Designing an antibody against an HTH iclR-type domain protein

A leucine sits one place from the end of the target chain, a hydrophobic side chain flanked by polar neighbours. The target is an HTH iclR-type domain-containing protein from Streptosporangiaceae, and the binder is an antibody Fv. Every structure and outcome here is computed, and none is confirmed by experiment.

Target sequence: MSQMSHETFDLSPDQAAVFQAVSQLESSADGPGHLPQIAREAGVGPERARQVLDELTRELGLVIAMDDPRNPDEGPFYRVQSLR

Starting antibody: VH: EVQLQESGPSLVKPSQTLSLTCSVTGDLVSHGISSWIRKFPGNKLEYMGYIRYNGNTSYHPSLKSRISITRDTSKNQYYLQLNSVTTEDTATYYCARMNLEYWGQGTSVTVSS VL: DIVLTQSPATLSVTPGDSVSLSCRASQSVSDELHWYQQKSHESPRLLIKYAAYSASGIPSRFSGSGSGTDFTLSINSVETEDFGMYFCQQTDSWPTTFGGGTKLEIK

This is the structural model for those sequences.
């Protein structure tokens, strides 16, 4: 397991909250979260959470979006990048 | 569409430095994670290391003393430098990005006297 | 370093056969196990990520399963374009490592 944290990556407050939510939900019994669960866990509005997830995924490469064919209406689910 | 292309020499003499360039179009090297992988004769793959969006690098422990991965965001390129090569560094070298979803075509490098 | 052992080394099949390729890790890698295909003279292609999730554009005949130390890539009804090398990769521990590969070839 990587010892890296969001503090190592110089995240904004919203980026850190969303990153932590992704990580916590990934470890939960229900598995990785979709946008609604991540927004709720991070305490950030859904539209803001979507923008932050795109930043973490596309710009920073800290989060991975994965297709979920079983829940197509919820969009992708998210996990922390494997390379830590 | 994201495209990666390796360039550099195909023949390098032992003890010299191997230098390769990965040219990227369709995405920014200032984003995400940019990696170098090599495949030895016999189909063995080695993940050599990577550089992140913020410039931080991580290297395979066996290469740490002689590898450098750098980038030039104005040219949208990133680079591999491997010092003090031996014949054991003969391999096909690949650049790859974003959890190895995007790969270059690979470039064959022979280290020989 | 985590060693990934793939078996068999070579698998000879007729198109239409269904096959399973094995990857075994020297210690648990949780679900952080990914599968790649590499055809002759091509670059590797990501097939399956996190043990069981298809990468974008991968045909549904490819599927993955397993967790911990034992992982399987299954190909339901092999097609002629499927012949080539298959590699597993773990990303649980640094350095990330690859298996030695399984060659899928026509019988």
């Amino acid at each position: 397991m990587s010892q890296m944290s969001h503090e190592t990556f110089d995240l904004s407050p919203d980026q850190a909250a969303v990153f932590q939510a992704v990580s916590q939900l990934e470890s939960s019994a229900d598995g990785p979260g979709h946008l609604p669960q991540i927004a709720r866990e991070a305490g950030v509005g859904p539209e803001r959470a979507r923008q932050v997830l795109d930043e973490l995924t596309r710009e920073l490469g800290l989060v991975i979006a994965m297709d979920d064919p079983r829940n197509p209406d919820e969009g992708p689910f998210y996990r922390v990048q494997s390379l830590r | 569409e994201v495209q990666l292309q390796e360039s550099g020499p195909s023949l390098v003499k032992p003890s010299q430095t191997l230098s390769l360039t990965c040219s990227v179009t369709g995405d920014l090297v200032s984003h995400g994670i940019s990696s170098w992988i090599r495949k030895f004769p016999g189909n063995k793959l080695e993940y050599m290391g990577y550089i992140r969006y913020n410039g931080n690098t991580s290297y395979h422990p066996s290469l740490k003393s002689r590898i450098s991965i750098t980038r030039d965001t104005s040219k949208n390129q990133y680079y591999l430098q491997l010092n003090s090569v031996t014949t054991e560094d003969t391999a096909t070298y690949y650049c790859a990005r974003m959890n190895l979803e995007y790969w270059g075509q690979g470039t064959s490098v022979t280290v020989s006297s | 370093d985590i060693v990934l052992t793939q078996s068999p080394a070579t698998l000879s099949v007729t198109p239409g056969d269904s096959v399973s390729l094995s990857c075994r890790a020297s210690q648990s890698v949780s679900d952080e196990l990914h599968w790649y295909q590499q055809k002759s003279h091509e670059s590797p292609r990501l097939l399956i990520k996190y043990a069981a999730y298809s990468a974008s554009g991968i045909p549904s005949r490819f599927s993955g399963s397993g967790s911990g130390t034992d992982f399987t890539l299954s190909i339901n009804s092999v097609e002629t374009e499927d012949f080539g090398m298959y590699f597993c990769q773990q990303t649980d521990s640094w350095p990330t490592t690859f298996g030695g590969g399984t060659k899928l070839e026509i019988k």

Numbering runs sequentially along each chain. Antibody residues are marked heavy-chain or light-chain, and unmarked residues belong to the target. At the start, heavy-chain Ile33, heavy-chain Tyr50 and light-chain Trp94 gather around that leucine, Leu83, while light-chain tyrosines cover Ile64, Met66 and Phe77. Each step modifies the parent sequence, meaning the best design so far.

Is predicted binding gained or reduced with light-chain Trp94 to Glu? It is gained. In CDR-L3, the tryptophan rests against Leu83, whereas the glutamate touches Gln3 and forms a salt bridge with Arg84. Nearby heavy-chain residues also shift their packing toward Arg84. Pairing with this terminal arginine appears to be worth more than the lost aromatic contact, and the replacement is kept.

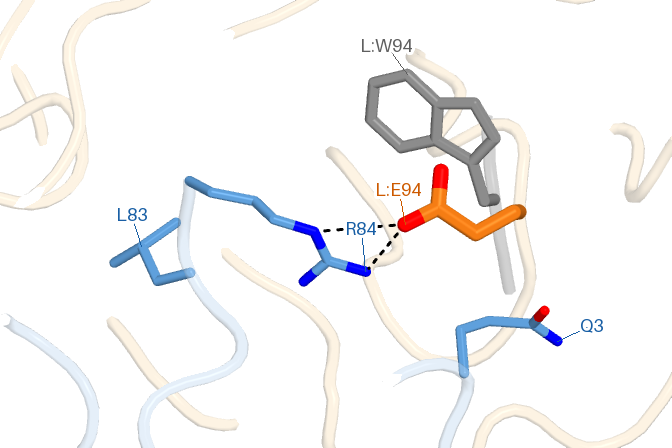
Light-chain Trp94 to Glu, with the old side chain gray, the new one orange, and target Gln3, Leu83 and Arg84 blue. In every panel, a dashed line is a polar contact in that particular model; only those that persist from model to model count as bonds in the text.

Does a variant with heavy-chain Met98 to Gly, light-chain Tyr50 to Phe and light-chain Asp92 to Arg at least equal the parent sequence? Yes, it surpasses it in predicted binding. The phenylalanine in CDR-L2 gives up the tyrosine's hydrogen bonds to Gln81, Ser82 and Leu83, but still covers Ile64, Met66 and Arg79, so the ring seems sufficient here. The other two positions make little contact before or after. Elsewhere, heavy-chain Ile33 and heavy-chain Tyr47 move from Arg84 onto Leu83. All three replacements carry forward, and none can be credited alone.

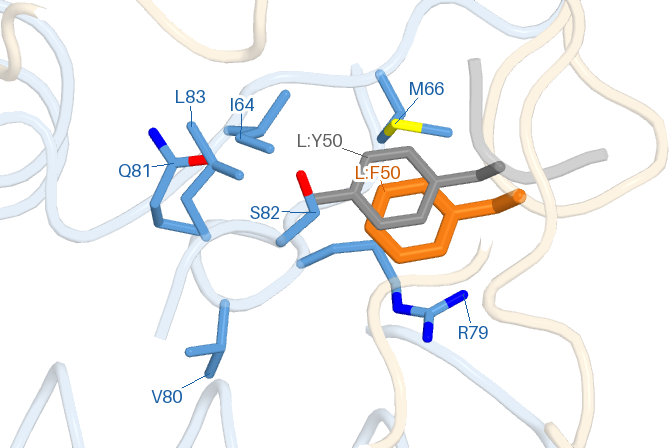
Light-chain Tyr50 to Phe, with target Ile64, Met66, Arg79, Gln81, Ser82 and Leu83.

True or false: heavy-chain Ser35 to Ala with heavy-chain Tyr50 to Arg is predicted to favor binding? True. The arginine in CDR-H2 preserves the tyrosine's hydrogen bond to the Arg84 backbone and adds a salt bridge with Glu7. The serine only grazes Leu83, and the alanine has no lasting contact. Other residues gain hydrogen bonds to Gln81 and Ser82, while some contacts with Leu83 go. The new charge pair is a plausible cause, though it is not tested alone. Both replacements join the parent sequence.

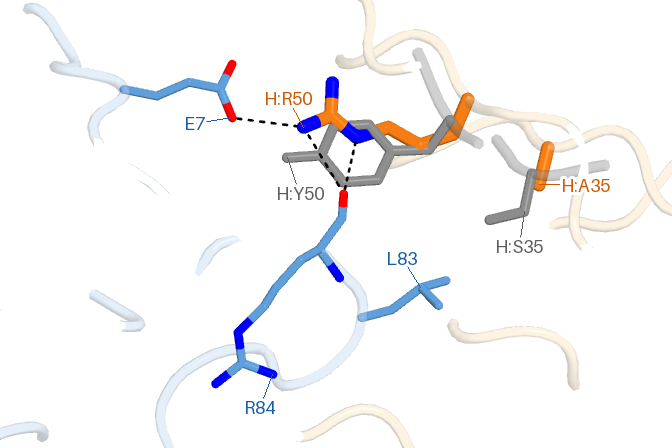
Heavy-chain Tyr50 to Arg and heavy-chain Ser35 to Ala, with target Glu7, Leu83 and Arg84.

Following light-chain Glu32 to Lys, how does the antibody compare with the parent sequence? It is predicted to bind worse. The glutamate in CDR-L1 forms a hydrogen bond with Ser82 and a salt bridge with Arg84. Lysine merely leans on Ser82 and brings a positive charge close to Arg79, probably trading attraction for repulsion. The glutamate stays.

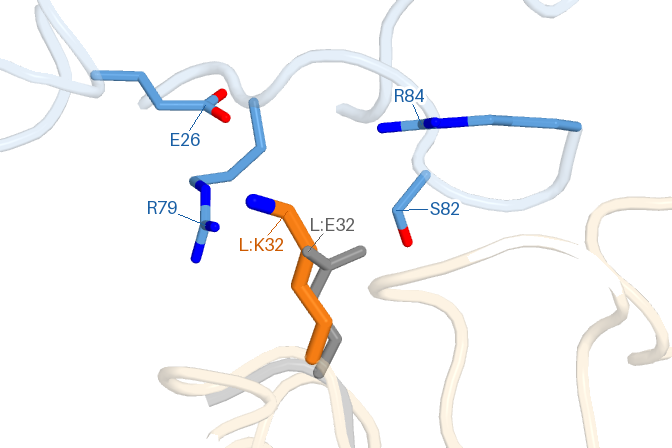
Light-chain Glu32 to Lys, with target Glu26, Arg79, Ser82 and Arg84.

Does heavy-chain Ile33 to His raise or reduce predicted binding? It reduces it greatly. The isoleucine in CDR-H1 lies against Gln81, while histidine turns to Arg84 and bonds with its backbone. Heavy-chain Arg50 loses both its own bond to that backbone and its salt bridge with Glu7. The polar ring seems to disrupt a better arrangement, and it is dropped.

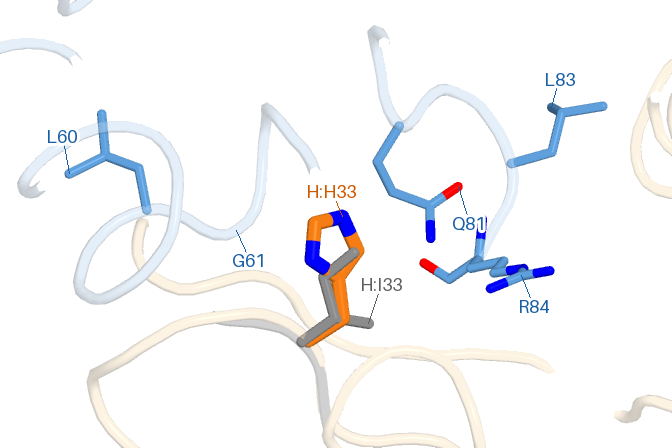
Heavy-chain Ile33 to His, with target Gln81, Leu83 and Arg84.

Suppose we need a binder at least as good as the parent sequence. Do heavy-chain Gly32 to Leu, heavy-chain Ile33 to Val and light-chain Phe50 to Pro together clear that bar? No, predicted binding falls far short. The variant cannot be placed reliably on the target, so its contacts are unknown. The replacements put at risk the glycine's backbone hydrogen bond with Glu59, the isoleucine's contact with Gln81 and the ring over Ile64 and Met66. None is kept.

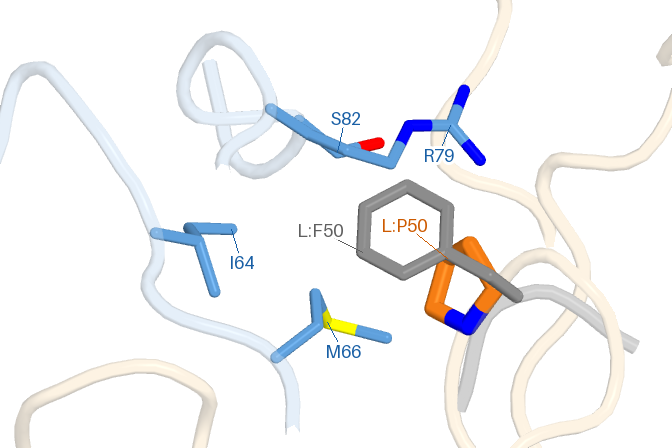
Light-chain Phe50 to Pro, overlaid on the parent's pose, with target Ile64, Met66, Arg79 and Ser82.

Is it true that heavy-chain Ile33 to Val alone would favor binding? No, it is predicted to disfavor binding strongly. One carbon smaller, valine only brushes Gly61 and Gln81. Heavy-chain Tyr47 also leaves Leu83, and light-chain Glu32 loses its bond to Ser82. Together with the histidine result, this suggests that isoleucine's exact shape helps seat the target's tail, and it remains in place.

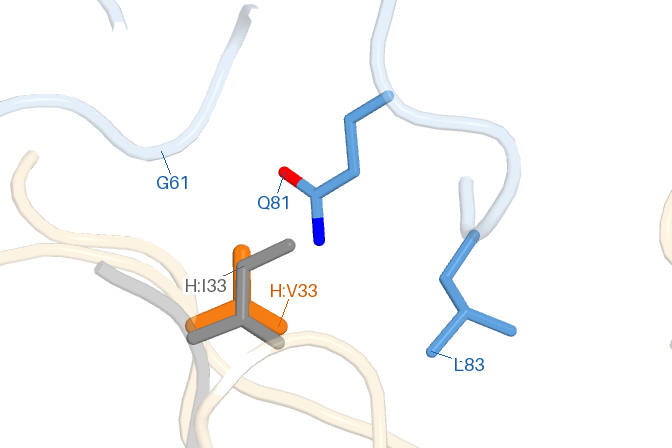
Heavy-chain Ile33 to Val, with target Gly61, Gln81 and Leu83.

After heavy-chain Gly32 to Asn, heavy-chain Asn54 to Phe and light-chain Thr91 to Met, how does the antibody compare? It is predicted to bind far worse, and no dependable arrangement of the complex emerges. In the parent, the threonine in CDR-L3 touches Leu83 and hydrogen-bonds to Ser82, using a hydroxyl that methionine lacks. The glycine bonds with Glu59, while heavy-chain Asn54 hardly reaches Phe9. Any of the replacements could be responsible, and all are discarded.

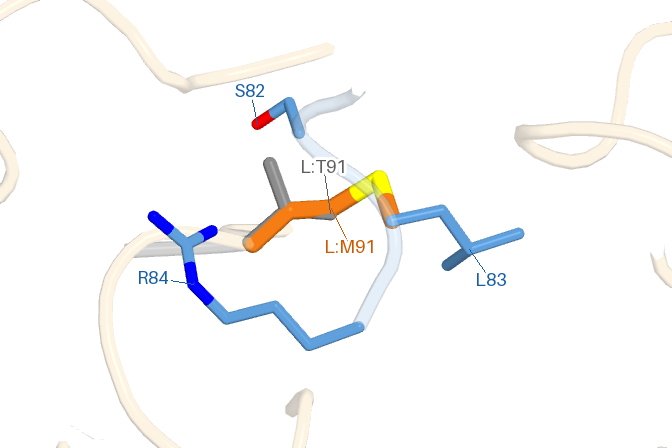
Light-chain Thr91 to Met, overlaid on the parent's pose, with target Ser82, Leu83 and Arg84.

Is binding gained or reduced with light-chain Gln89 to Ile? Neither, as the prediction is about unchanged. The glutamine in CDR-L3 only skims Leu83 and the isoleucine makes no consistent contact, so little seems to be at stake. The parent sequence stands.

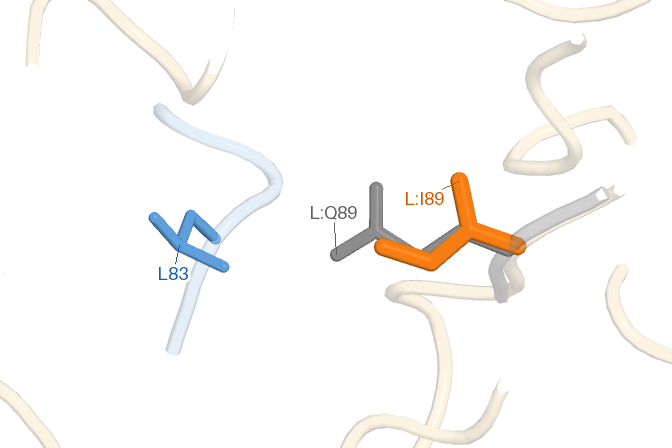
Light-chain Gln89 to Ile, with target Leu83.

Does heavy-chain Leu100 to Trp meet the standard of the parent sequence? No, it falls short in predicted binding. Both side chains reach Leu83 from CDR-H3, but with tryptophan, heavy-chain Tyr47 loses that leucine, and heavy-chain Arg50 and heavy-chain Arg52 lose their salt bridges with Glu7. The larger ring may rearrange its neighbours, and it is not adopted.

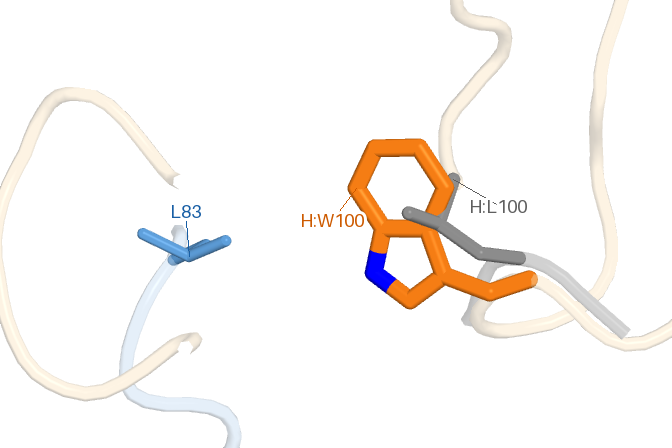
Heavy-chain Leu100 to Trp, with target Leu83.

True or false: heavy-chain Ser58 to Glu would favor binding? False, since predicted binding drops sharply. The serine in CDR-H2 scarcely meets Arg84, and the glutamate finds no stable partner on the target. Yet the salt bridges to Glu7 vanish, as does the bond from light-chain Thr91 to Ser82. Perhaps the added acid competes with Glu7 for the neighbouring heavy-chain arginines. The serine stays.

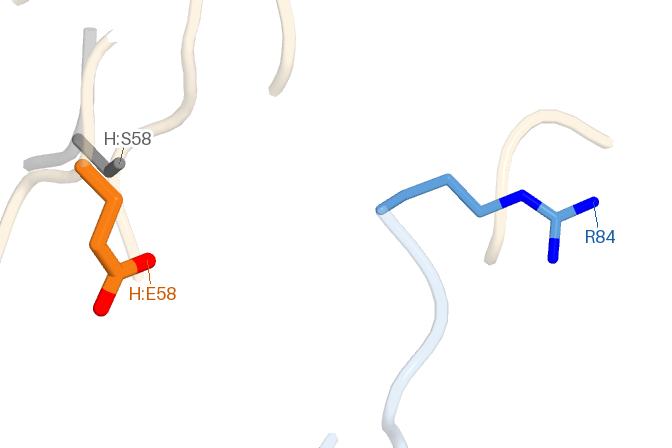
Heavy-chain Ser58 to Glu, with target Arg84.

How does the antibody fare after heavy-chain Arg50 to Asn and light-chain Ser93 to Tyr? It is predicted to bind much worse than the parent sequence. Asparagine keeps the bond to the Arg84 backbone but, being neutral, cannot form the salt bridge with Glu7. Neighbouring residues also lose their packing against Phe9. The light-chain position has no lasting contact in either form, which points toward the lost arginine without proving it. Neither replacement is kept.

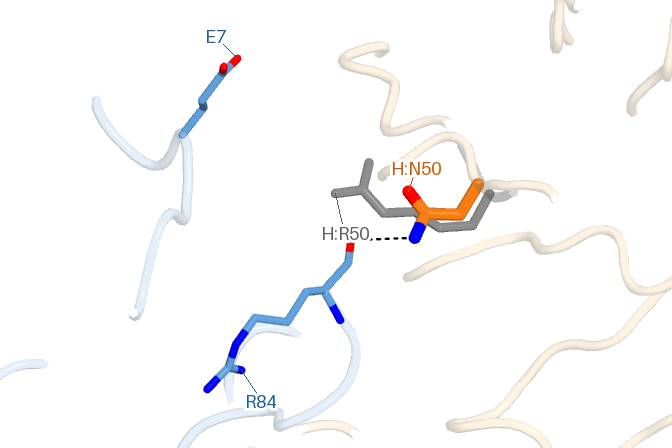
Heavy-chain Arg50 to Asn, with target Glu7 and Arg84.

Is predicted binding gained or reduced with heavy-chain Arg50 to Lys, light-chain Tyr53 to Met and light-chain Arg92 to Gln? It is greatly reduced, with no trustworthy structure to explain why. Lysine retains the charge facing Glu7 but lacks arginine's reach, methionine removes the ring lying on Met66 and Phe77, and glutamine replaces a residue that only grazes Arg84. Their effects cannot be separated, and the parent sequence stands.

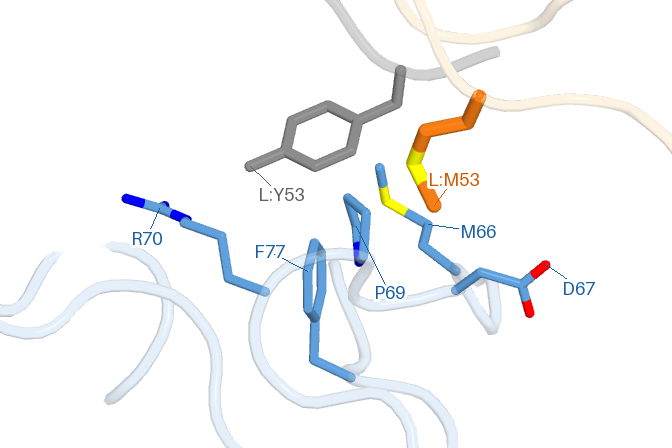
Light-chain Tyr53 to Met, with target Met66, Asp67, Arg70 and Phe77.

Can heavy-chain His31 to Lys, heavy-chain Ile33 to Thr and heavy-chain Ser58 to Ala together match the parent sequence? No, their predicted binding falls short. Lysine keeps the histidine's contact with Glu59 and adds a salt bridge, but threonine loses the packing on Gln81. Alanine, like serine, hardly meets Arg84. Light-chain Thr91 also loses its bond to Ser82 and its packing on Leu83. A looser hold on the tail may outweigh the new charge pair, and the variant is set aside.

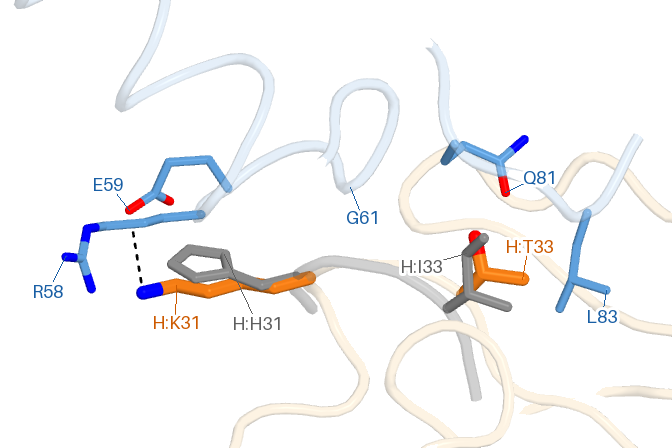
Heavy-chain His31 to Lys and heavy-chain Ile33 to Thr, with target Glu59, Gly61, Gln81 and Leu83.

True or false: light-chain Ser93 to Phe would favor binding? False, as predicted binding is essentially unaffected. Neither side chain at this CDR-L3 position holds a contact with the target, which probably explains why the extra bulk is tolerated. The serine is retained.

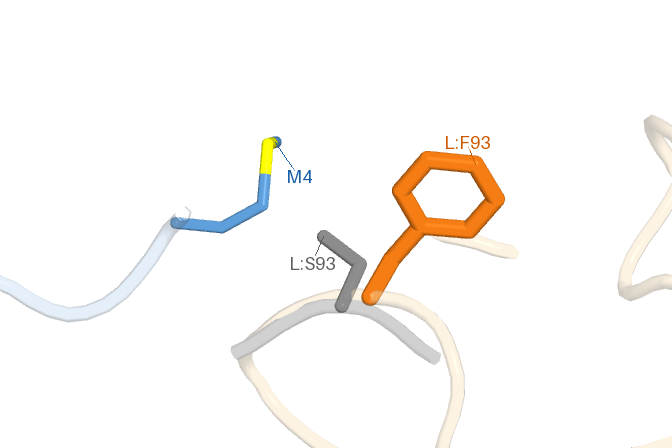
Light-chain Ser93 to Phe, with target Met4.

The best design is the one reached at the third step, and it is predicted to bind far better than the start, with a confidently modelled interface. It carries Ser35 to Ala, Tyr50 to Arg and Met98 to Gly in the heavy chain, and Tyr50 to Phe, Asp92 to Arg and Trp94 to Glu in the light chain.

Final antibody: VH: EVQLQESGPSLVKPSQTLSLTCSVTGDLVSHGISAWIRKFPGNKLEYMGRIRYNGNTSYHPSLKSRISITRDTSKNQYYLQLNSVTTEDTATYYCARGNLEYWGQGTSVTVSS VL: DIVLTQSPATLSVTPGDSVSLSCRASQSVSDELHWYQQKSHESPRLLIKFAAYSASGIPSRFSGSGSGTDFTLSINSVETEDFGMYFCQQTRSEPTTFGGGTKLEIK

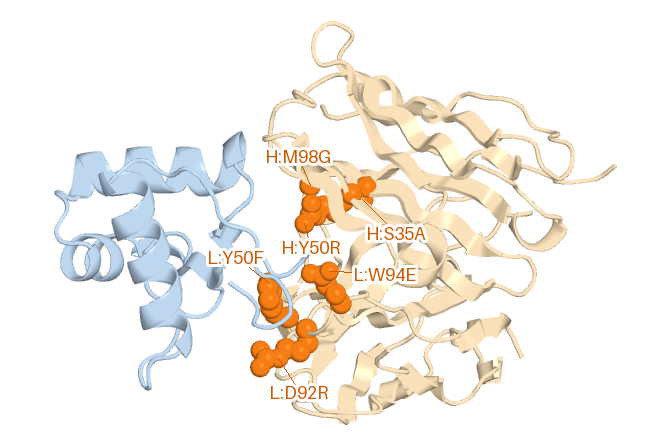
The final complex, with the target pale blue, the antibody pale orange and side chains that differ from the start as orange spheres.

Against this target, the predictions favor matched charges and a close fit around the tail from Gln81 to Arg84. Acids suit the light-chain side, where light-chain Asp31 pairs with Arg79, and light-chain Glu32 and light-chain Glu94 meet Arg84. Arginines suit heavy-chain positions 50 and 52, facing Glu7. The tail itself is held by moderately sized side chains: heavy-chain Ile33 on Gln81, heavy-chain Leu100 on Leu83 and light-chain Thr91 bonding to Ser82. The favored design also keeps aromatic rings at light-chain positions 50 and 53 over the Met66 patch, and heavy-chain Gly32 against Glu59, although these are only tested alongside other replacements.

The predictions argue against a positive charge at light-chain position 32, an acid at heavy-chain position 58, a bulky ring at heavy-chain position 100, and a smaller or more polar residue at heavy-chain position 33. Light-chain positions 89 and 93 tolerate the single replacements tried but gain nothing from them. A new contact is unlikely to help predicted binding if the pairing with Glu7 or the hold on the tail is lost along with it.